The target is Sjogren's syndrome scleroderma autoantigen 1 from Candidatus Marsarchaeota, or possibly one domain of it: MSSQISKKIARMLMEGAKLRQEACPACSSPLVQLKSGDLYCVNCEKKVVIVSNESDIIEKASLPSTLSNLENVASFLIEQSINRLKGSTPASMNIELQNVLLLLDIIKKVRELKKA

The starting design is a 69-residue minibinder: SAFVRRSNRRLRSLIGQTLAADARFVDAVRRDDGSAAGEAEIISLFTEISSLNDQIIATLDGYIEAQRN

The predicted pose of the binder on its target:
């Protein structure tokens, strides 16, 4: 999942959408639930309809996609943090740098799980 | 397994919460007028993001440990 996909998901969540635990059956990206109640895949740019037993199957099969999504999200957040440090001094630079260290640790652990 | 499903659900929930908190942080920084209230909001959102990342790490550590056993 690209950093542009992560940005769009974040914007939709700000606007009142909710991140669902279900993954898109076509691409395994996380689904967002719109205020209308519709499930939407940002990667496919499509409304998604999930039946209840299909949701269970997707959830069981989606860990590799969740790990890849987490790595992409962590990379996006690191980039955002670095850009803030370069552009201006935030109120708490030390907290921001500590968060970057946490994000790097997340990436390390995701890669460890993928190697297994 | 139920553990794998719970870990996966928790990771996805935490990812969503982290993205939402980051978006609020970005908005708070953009709105920053230098006031004490604005600064407190920014620090609070950073603290929330740090806590969420700690929870993600704990979830991953639990799954790594389960894989070893």
């Amino acid at each position: 999942m690209s950093s542009q996909i992560s940005k769009k998901i974040a914007r939709m969540l700000m606007e009142g959408a909710k991140l669902r635990q279900e993954a898109c059956p076509a691409c395994s990206s996380p689904l967002v639930q719109l205020k209308s109640g519709d499930l939407y895949c940002v990667n496919c740019e499509k409304k998604v309809v999930i039946v209840s037993n299909e949701s269970d199957i997707i959830e069981k099969a989606s860990l590799p996609s969740t790990l890849s999504n987490l790595e992409n999200v962590a990379s996006f957040l690191i980039e955002q943090s670095i850009n803030r440090l370069k552009g201006s001094t935030p109120a708490s630079m030390n907290i921001e740098l500590q968060n970057v260290l946490l994000l790097l640790d997340i990436i390390k652990k995701v890669r460890e799980l993928k190697k297994a | 397994s139920a553990f794998v499903r719970r870990s996966n659900r928790r990771l996805r929930s935490l990812i969503g919460q982290t993205l939402a908190a980051d978006a609020r942080f970005v908005d708070a920084v953009r709105r920053d007028d230098g006031s004490a209230a604005g600064e407190a909001e920014i620090i609070s959102l950073f603290t929330e993001i740090s806590s969420l990342n700690d929870q993600i790490i704990a979830t991953l550590d639990g799954y790594i440990e389960a894989q070893r056993n």

The site is largely helical. The binder's first helix runs along target residues from Glu59 to Arg84, and its second follows Ile95 to Leu113. All structures and effects on binding are a prediction model's presumably reasonable guesses, and none is measured.

## Positions 22 and 43

This mutant changes aspartate 22 to leucine and isoleucine 43 to valine. Asp22 lies against target Leu77 and forms a salt bridge with Arg84, while Ile43 has no stable contact. The mutant is predicted to bind far less avidly than the running best, here the starting design, and is dropped. No reliable pose emerges. Losing the charge pair is a plausible cause, but neither mutation is tested alone.

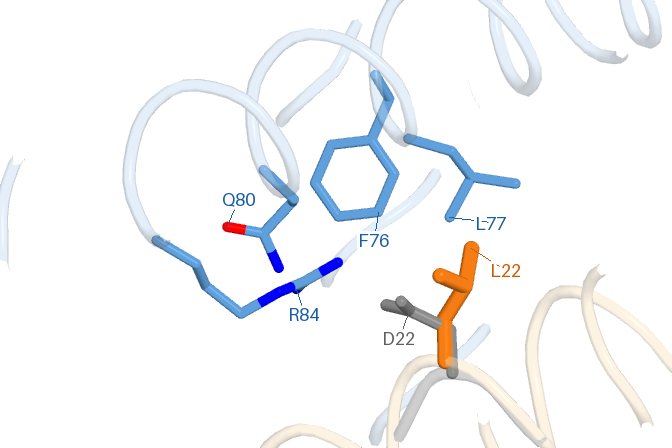
Aspartate 22 to leucine, overlaid on the earlier pose, with the old side chain gray, the new one orange and target Phe76, Leu77, Gln80 and Arg84 blue. Only one of the repeated predictions is pictured each time, with dashes for its possible hydrogen bonds; the discussion ignores those that don't recur across predictions.

## Position 11

The mutation is leucine 11 to phenylalanine, at a residue resting on target Thr66. The mutant is modelled to bind about as well and is not kept. The ring meets target Leu63 and Leu67 instead, apparently an even trade despite added contacts elsewhere on the first helix.

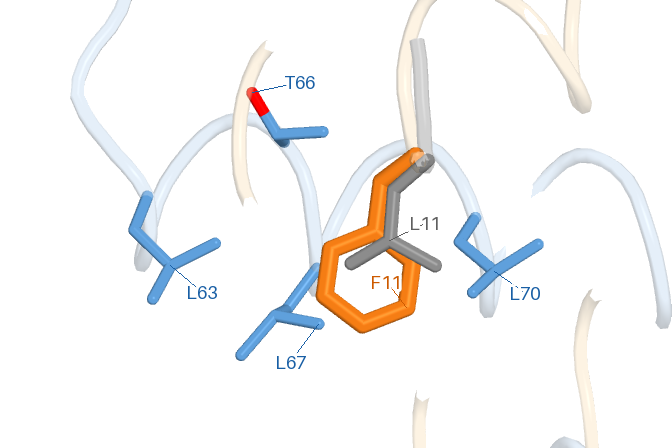
Leucine 11 to phenylalanine near target Leu63, Thr66 and Leu67, with the old binder overlaid on the new pose.

## Position 8

Changing asparagine 8 to tryptophan replaces a residue that touches target Leu63 and hydrogen-bonds to Ser62, Thr66 and the Glu59 backbone. Predicted affinity is severely compromised, so Asn8 stays. Tryptophan lies against target Glu59 and Leu63 without those bonds, and its bulk may fit this polar spot poorly.

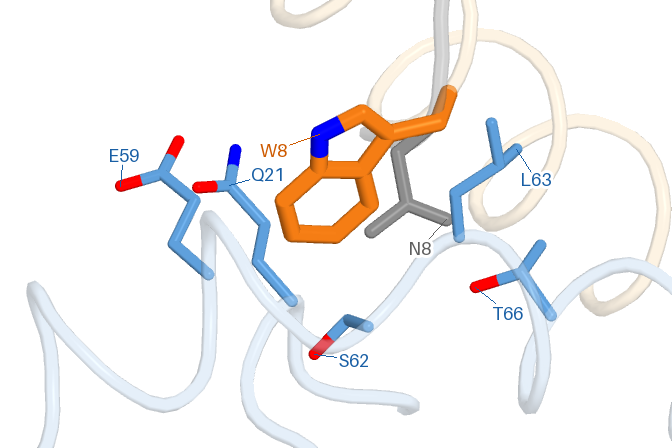
Asparagine 8 to tryptophan beside target Glu59, Ser62, Leu63 and Thr66.

## Position 57

Mutating isoleucine 57 to threonine alters a second-helix residue nestled among target Leu102, Ile106 and Lys109. Set against the running best, the mutant's computed binding is inferior, and it is discarded. Threonine retains only Lys109, probably because it is too short to cover the hydrophobic pair.

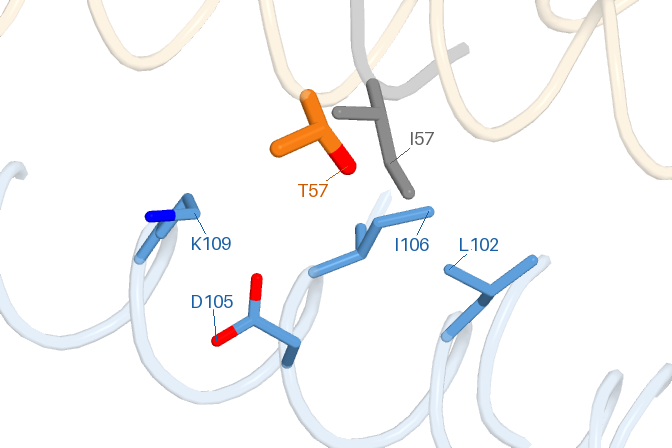
Isoleucine 57 to threonine beside target Leu102, Ile106 and Lys109.

## Positions 19 and 42

This mutant combines leucine 19 to methionine with isoleucine 42 to threonine. Leu19 touches target Ala10, Leu13 and Val73, while Ile42 has no lasting partner. The mutant is expected to bind about as well as the running best, which stands. Methionine meets target Val73 and Phe76, seemingly swapping one hydrophobic patch for another, and Thr42 remains unengaged.

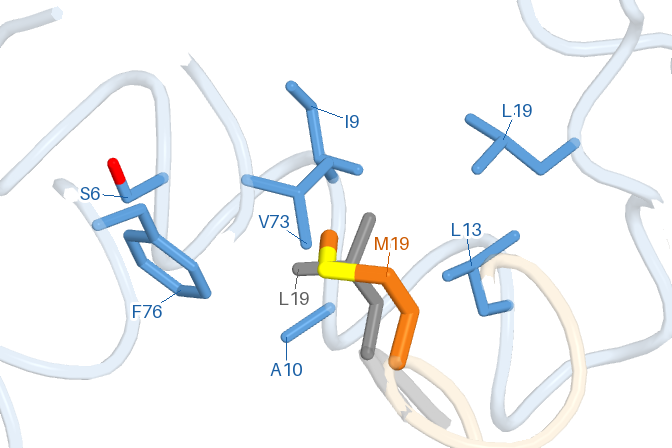
Leucine 19 to methionine among target Ala10, Leu13, Val73 and Phe76.

## Positions 15 and 23

The mutations are isoleucine 15 to arginine and alanine 23 to isoleucine, both in the first helix. Ile15 sits on target Leu70 and Val73, and Ala23 on target Ala10 and Met14. The mutant is predicted to bind far worse and is dropped. It cannot be placed on the target with confidence. A charge on a hydrophobic surface, crowding at position 23, or both could be responsible.

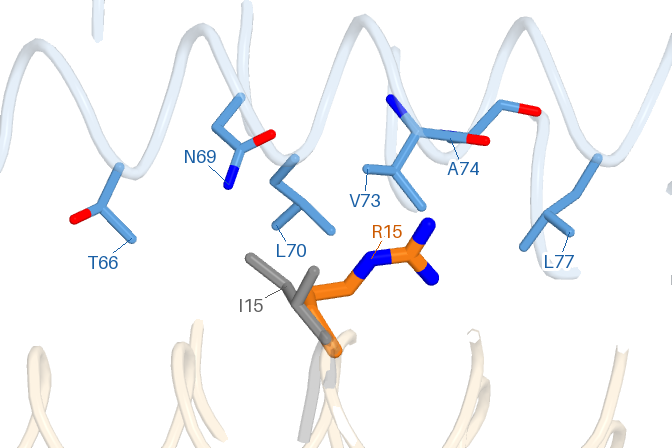
Isoleucine 15 to arginine, overlaid on the earlier pose, near target Asn69, Leu70 and Val73.

## Position 64

The mutation isoleucine 64 to serine falls late in the second helix, where Ile64 leans on target Lys109 and Leu113. Modelled affinity is compromised, and isoleucine stays. Serine only grazes Leu113, which suggests that this position needs a larger nonpolar surface.

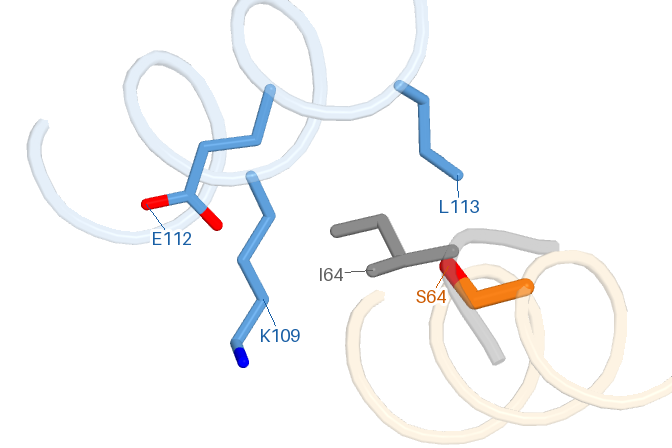
Isoleucine 64 to serine beside target Lys109, Glu112 and Leu113.

## Position 53

This mutant changes asparagine 53 to leucine. Asn53, in the second helix, hydrogen-bonds to target Asn99 and touches Leu102 and Ile106. Predicted binding is superior, and the mutant becomes the running best. Leucine gives up the hydrogen bond but contacts the same residues and adds target Leu103, so a nonpolar side chain probably suits this mostly hydrophobic patch. Binder Asp22 also gains a hydrogen bond to target Gln80.

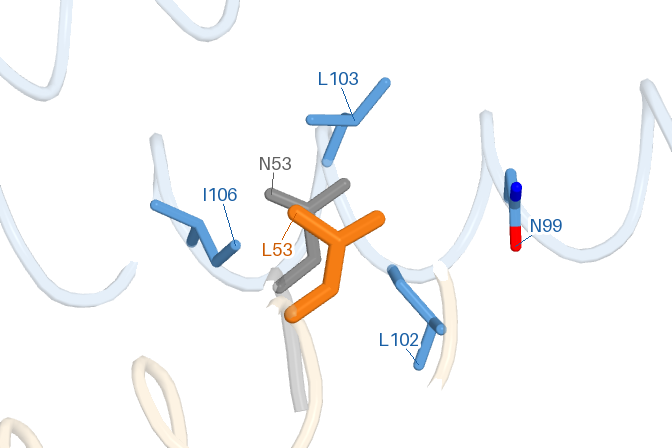
Asparagine 53 to leucine among target Asn99, Leu102, Leu103 and Ile106.

## Positions 8 and 46

Here asparagine 8 to histidine accompanies phenylalanine 46 to methionine. Asn8 bonds to target Glu59, Ser62 and Thr66, while Phe46 covers target Ile95 and Glu96. The mutant is expected to bind about as avidly as the running best and is not kept. The pose shifts, placing His8 on target Ala61 and Ser62. Met46 adds target Ser92 and a backbone hydrogen bond to Asn99. Either the Asn8 bonds are dispensable or the new contacts offset their loss.

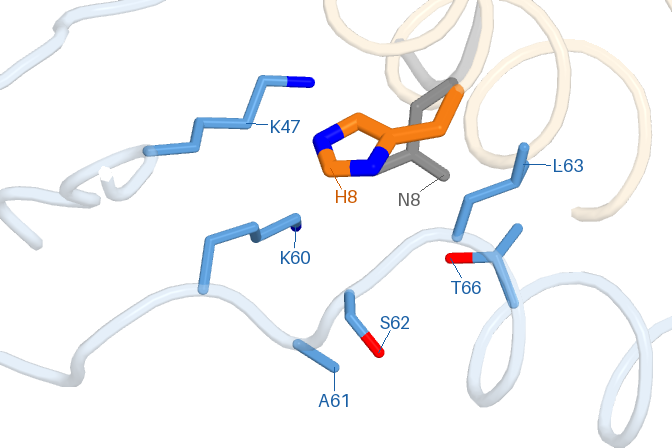
Asparagine 8 to histidine near target Ala61, Ser62 and Thr66, with the old binder overlaid on the new pose.

## Position 25

The mutation is phenylalanine 25 to leucine, where the first helix lies against target Arg84. The mutant is modelled to bind better and is carried forward. Leucine only brushes Arg84, but binder Val29 now reaches it, and binder Phe46 gains target Ser92 and Asn99. The smaller side chain may let its neighbours settle closer, since its own contact does not explain the gain.

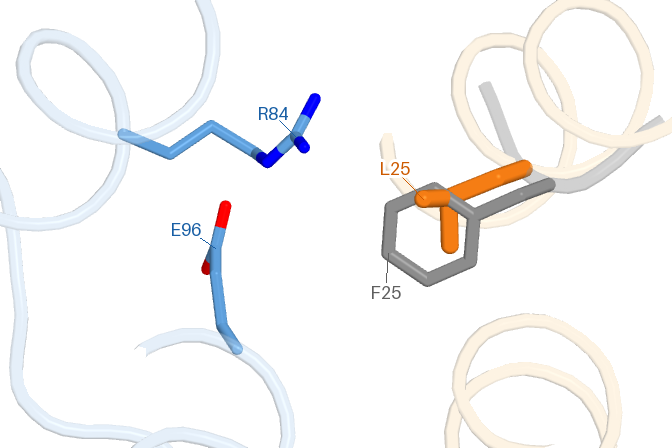
Phenylalanine 25 to leucine near target Arg84 and Glu96.

## Position 12

Changing arginine 12 to glutamine removes a charge from a first-helix residue touching target Thr66. Predicted affinity is conserved, and Arg12 stays. Glutamine keeps the contact and adds a hydrogen bond to Thr66, so the charge seems unnecessary.

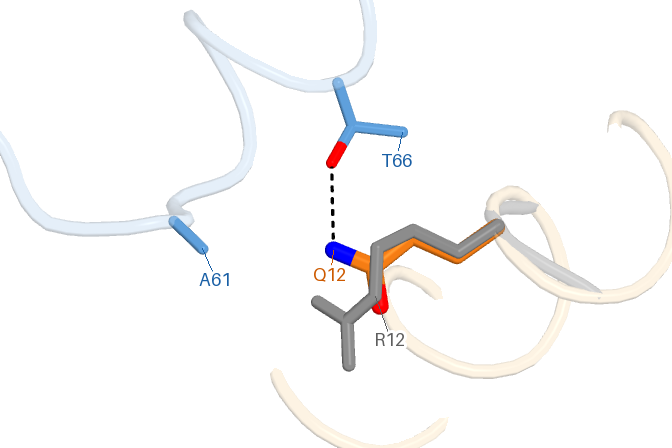
Arginine 12 to glutamine near target Ala61 and Thr66, with the old binder overlaid on the new pose.

## Position 64 again

This mutant changes isoleucine 64 to tryptophan. Ile64 now contacts target Lys109, Glu112 and Leu113. Computed binding is indistinguishable from that of the running best, which stands. Tryptophan covers target Leu113 and Ala116, while binder Arg68 loses its salt bridge to target Glu112. Gains and losses plausibly cancel.

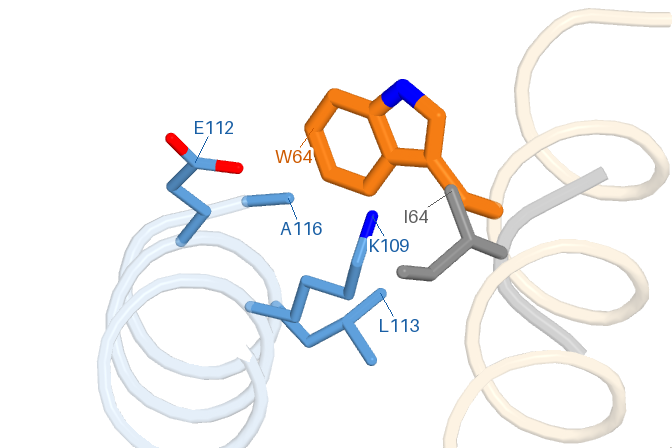
Isoleucine 64 to tryptophan beside target Lys109, Glu112, Leu113 and Ala116.

## Position 57 again

The mutation isoleucine 57 to asparagine returns to the contact with target Leu102, Ile106 and Lys109. The mutant is predicted to bind about as well as the running best and is not adopted. Asparagine still touches Ile106 and hydrogen-bonds to Lys109 and the Leu102 backbone. These bonds, absent with threonine, may repay the lost packing, although threonine is tested in an earlier design.

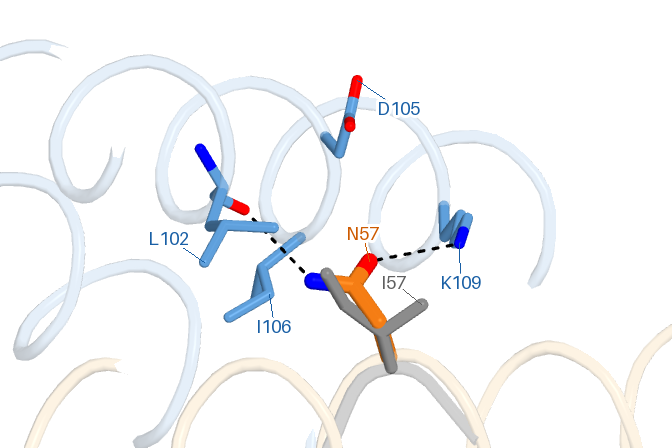
Isoleucine 57 to asparagine beside target Leu102, Ile106 and Lys109.

## Position 5

Mutating arginine 5 to lysine affects a first-helix residue with no persistent contact in the running best. The mutant is modelled to bind about as well, and Arg5 stays. Lysine keeps the charge and likewise finds no stable partner, which probably explains the tie.

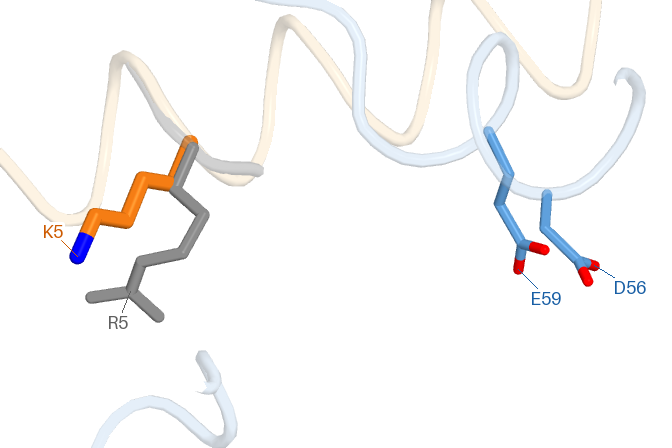
Arginine 5 to lysine near target Asp56 and Glu59.

## Position 54

The mutation aspartate 54 to lysine reverses a charge on the second helix, where Asp54 just skims target Leu102. Computed affinity is conserved, and the mutation is not kept. Lysine lies more fully against Leu102, but this contact appears peripheral.

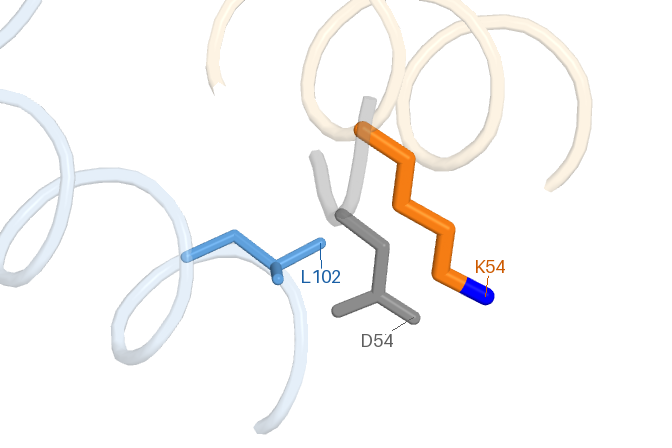
Aspartate 54 to lysine beside target Leu102.

## Positions 46 and 63

This mutant pairs phenylalanine 46 to glutamine with tyrosine 63 to leucine. Phe46 touches target Ser92, Ile95 and Glu96, with a backbone hydrogen bond to Asn99. Binder Tyr63 rests on target Leu63 and Leu113. Predicted binding is superior, making this the running best. Gln46 keeps the old contacts and adds hydrogen bonds to target Glu96 and to the side chain and backbone of Ser92. Binder Leu63 retains the tyrosine's partners, and binder Asp22 regains its salt bridge to target Arg84. The added polar bonds are a likely contributor, but neither mutation can be credited alone.

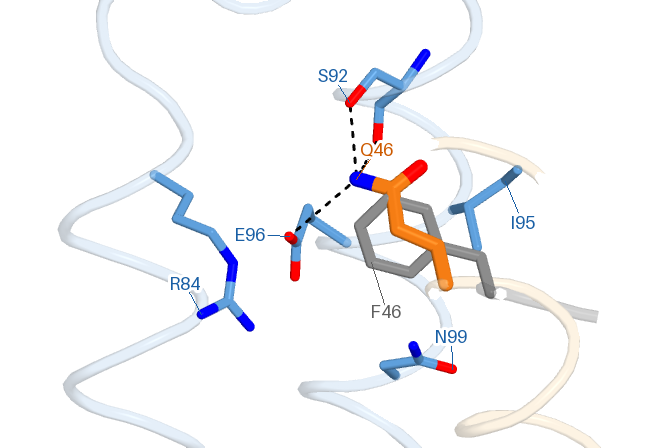
Phenylalanine 46 to glutamine among target Ser92, Ile95, Glu96 and Asn99.

## What the predictions favor

The best design overall carries Leu25, Gln46, Leu53 and Leu63, and is predicted to bind far better than the start, with a confidently modelled interface: SAFVRRSNRRLRSLIGQTLAADARLVDAVRRDDGSAAGEAEIISLQTEISSLLDQIIATLDGLIEAQRN

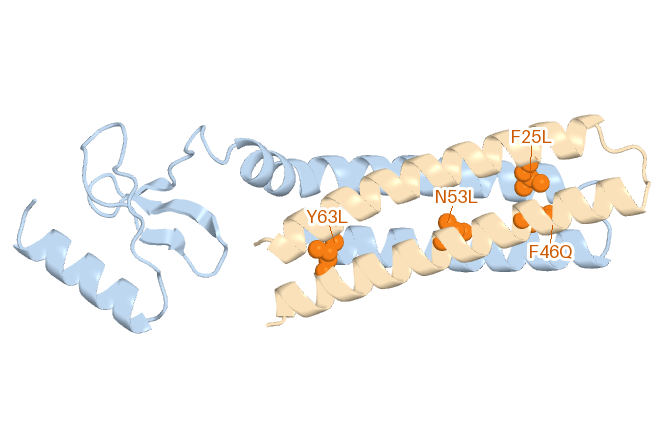
The whole complex, with the target pale blue, the binder pale orange and side chains that differ from the start as orange spheres.

The predictions favor a hydrophobic centre, with binder Ile15, Leu53, Ile56, Ile57 and Leu60 covering target Leu70, Val73, Leu102, Leu103 and Ile106. Leucine outranks asparagine at binder position 53, while position 57 tolerates an asparagine that finds hydrogen bonds. Position 64 appears to need a sizeable nonpolar side chain against target Leu113, and position 25 does better with leucine than phenylalanine.

Around that centre, the favored design makes polar contacts from binder to target: Asn8 to Thr66, Asp22 to Gln80 and Arg84, Gln46 to Ser92 and Glu96, Asp61 to Lys109, and Arg68 to Glu112. Gln46 is supported only together with binder Leu63. The mutations tried at positions 5, 11, 12 and 54 make little difference.

The predictions argue against tryptophan at 8, threonine at 57 and serine at 64. They also strongly disfavor Leu22 with Val43 and Arg15 with Ile23, without showing which member of either pair is responsible.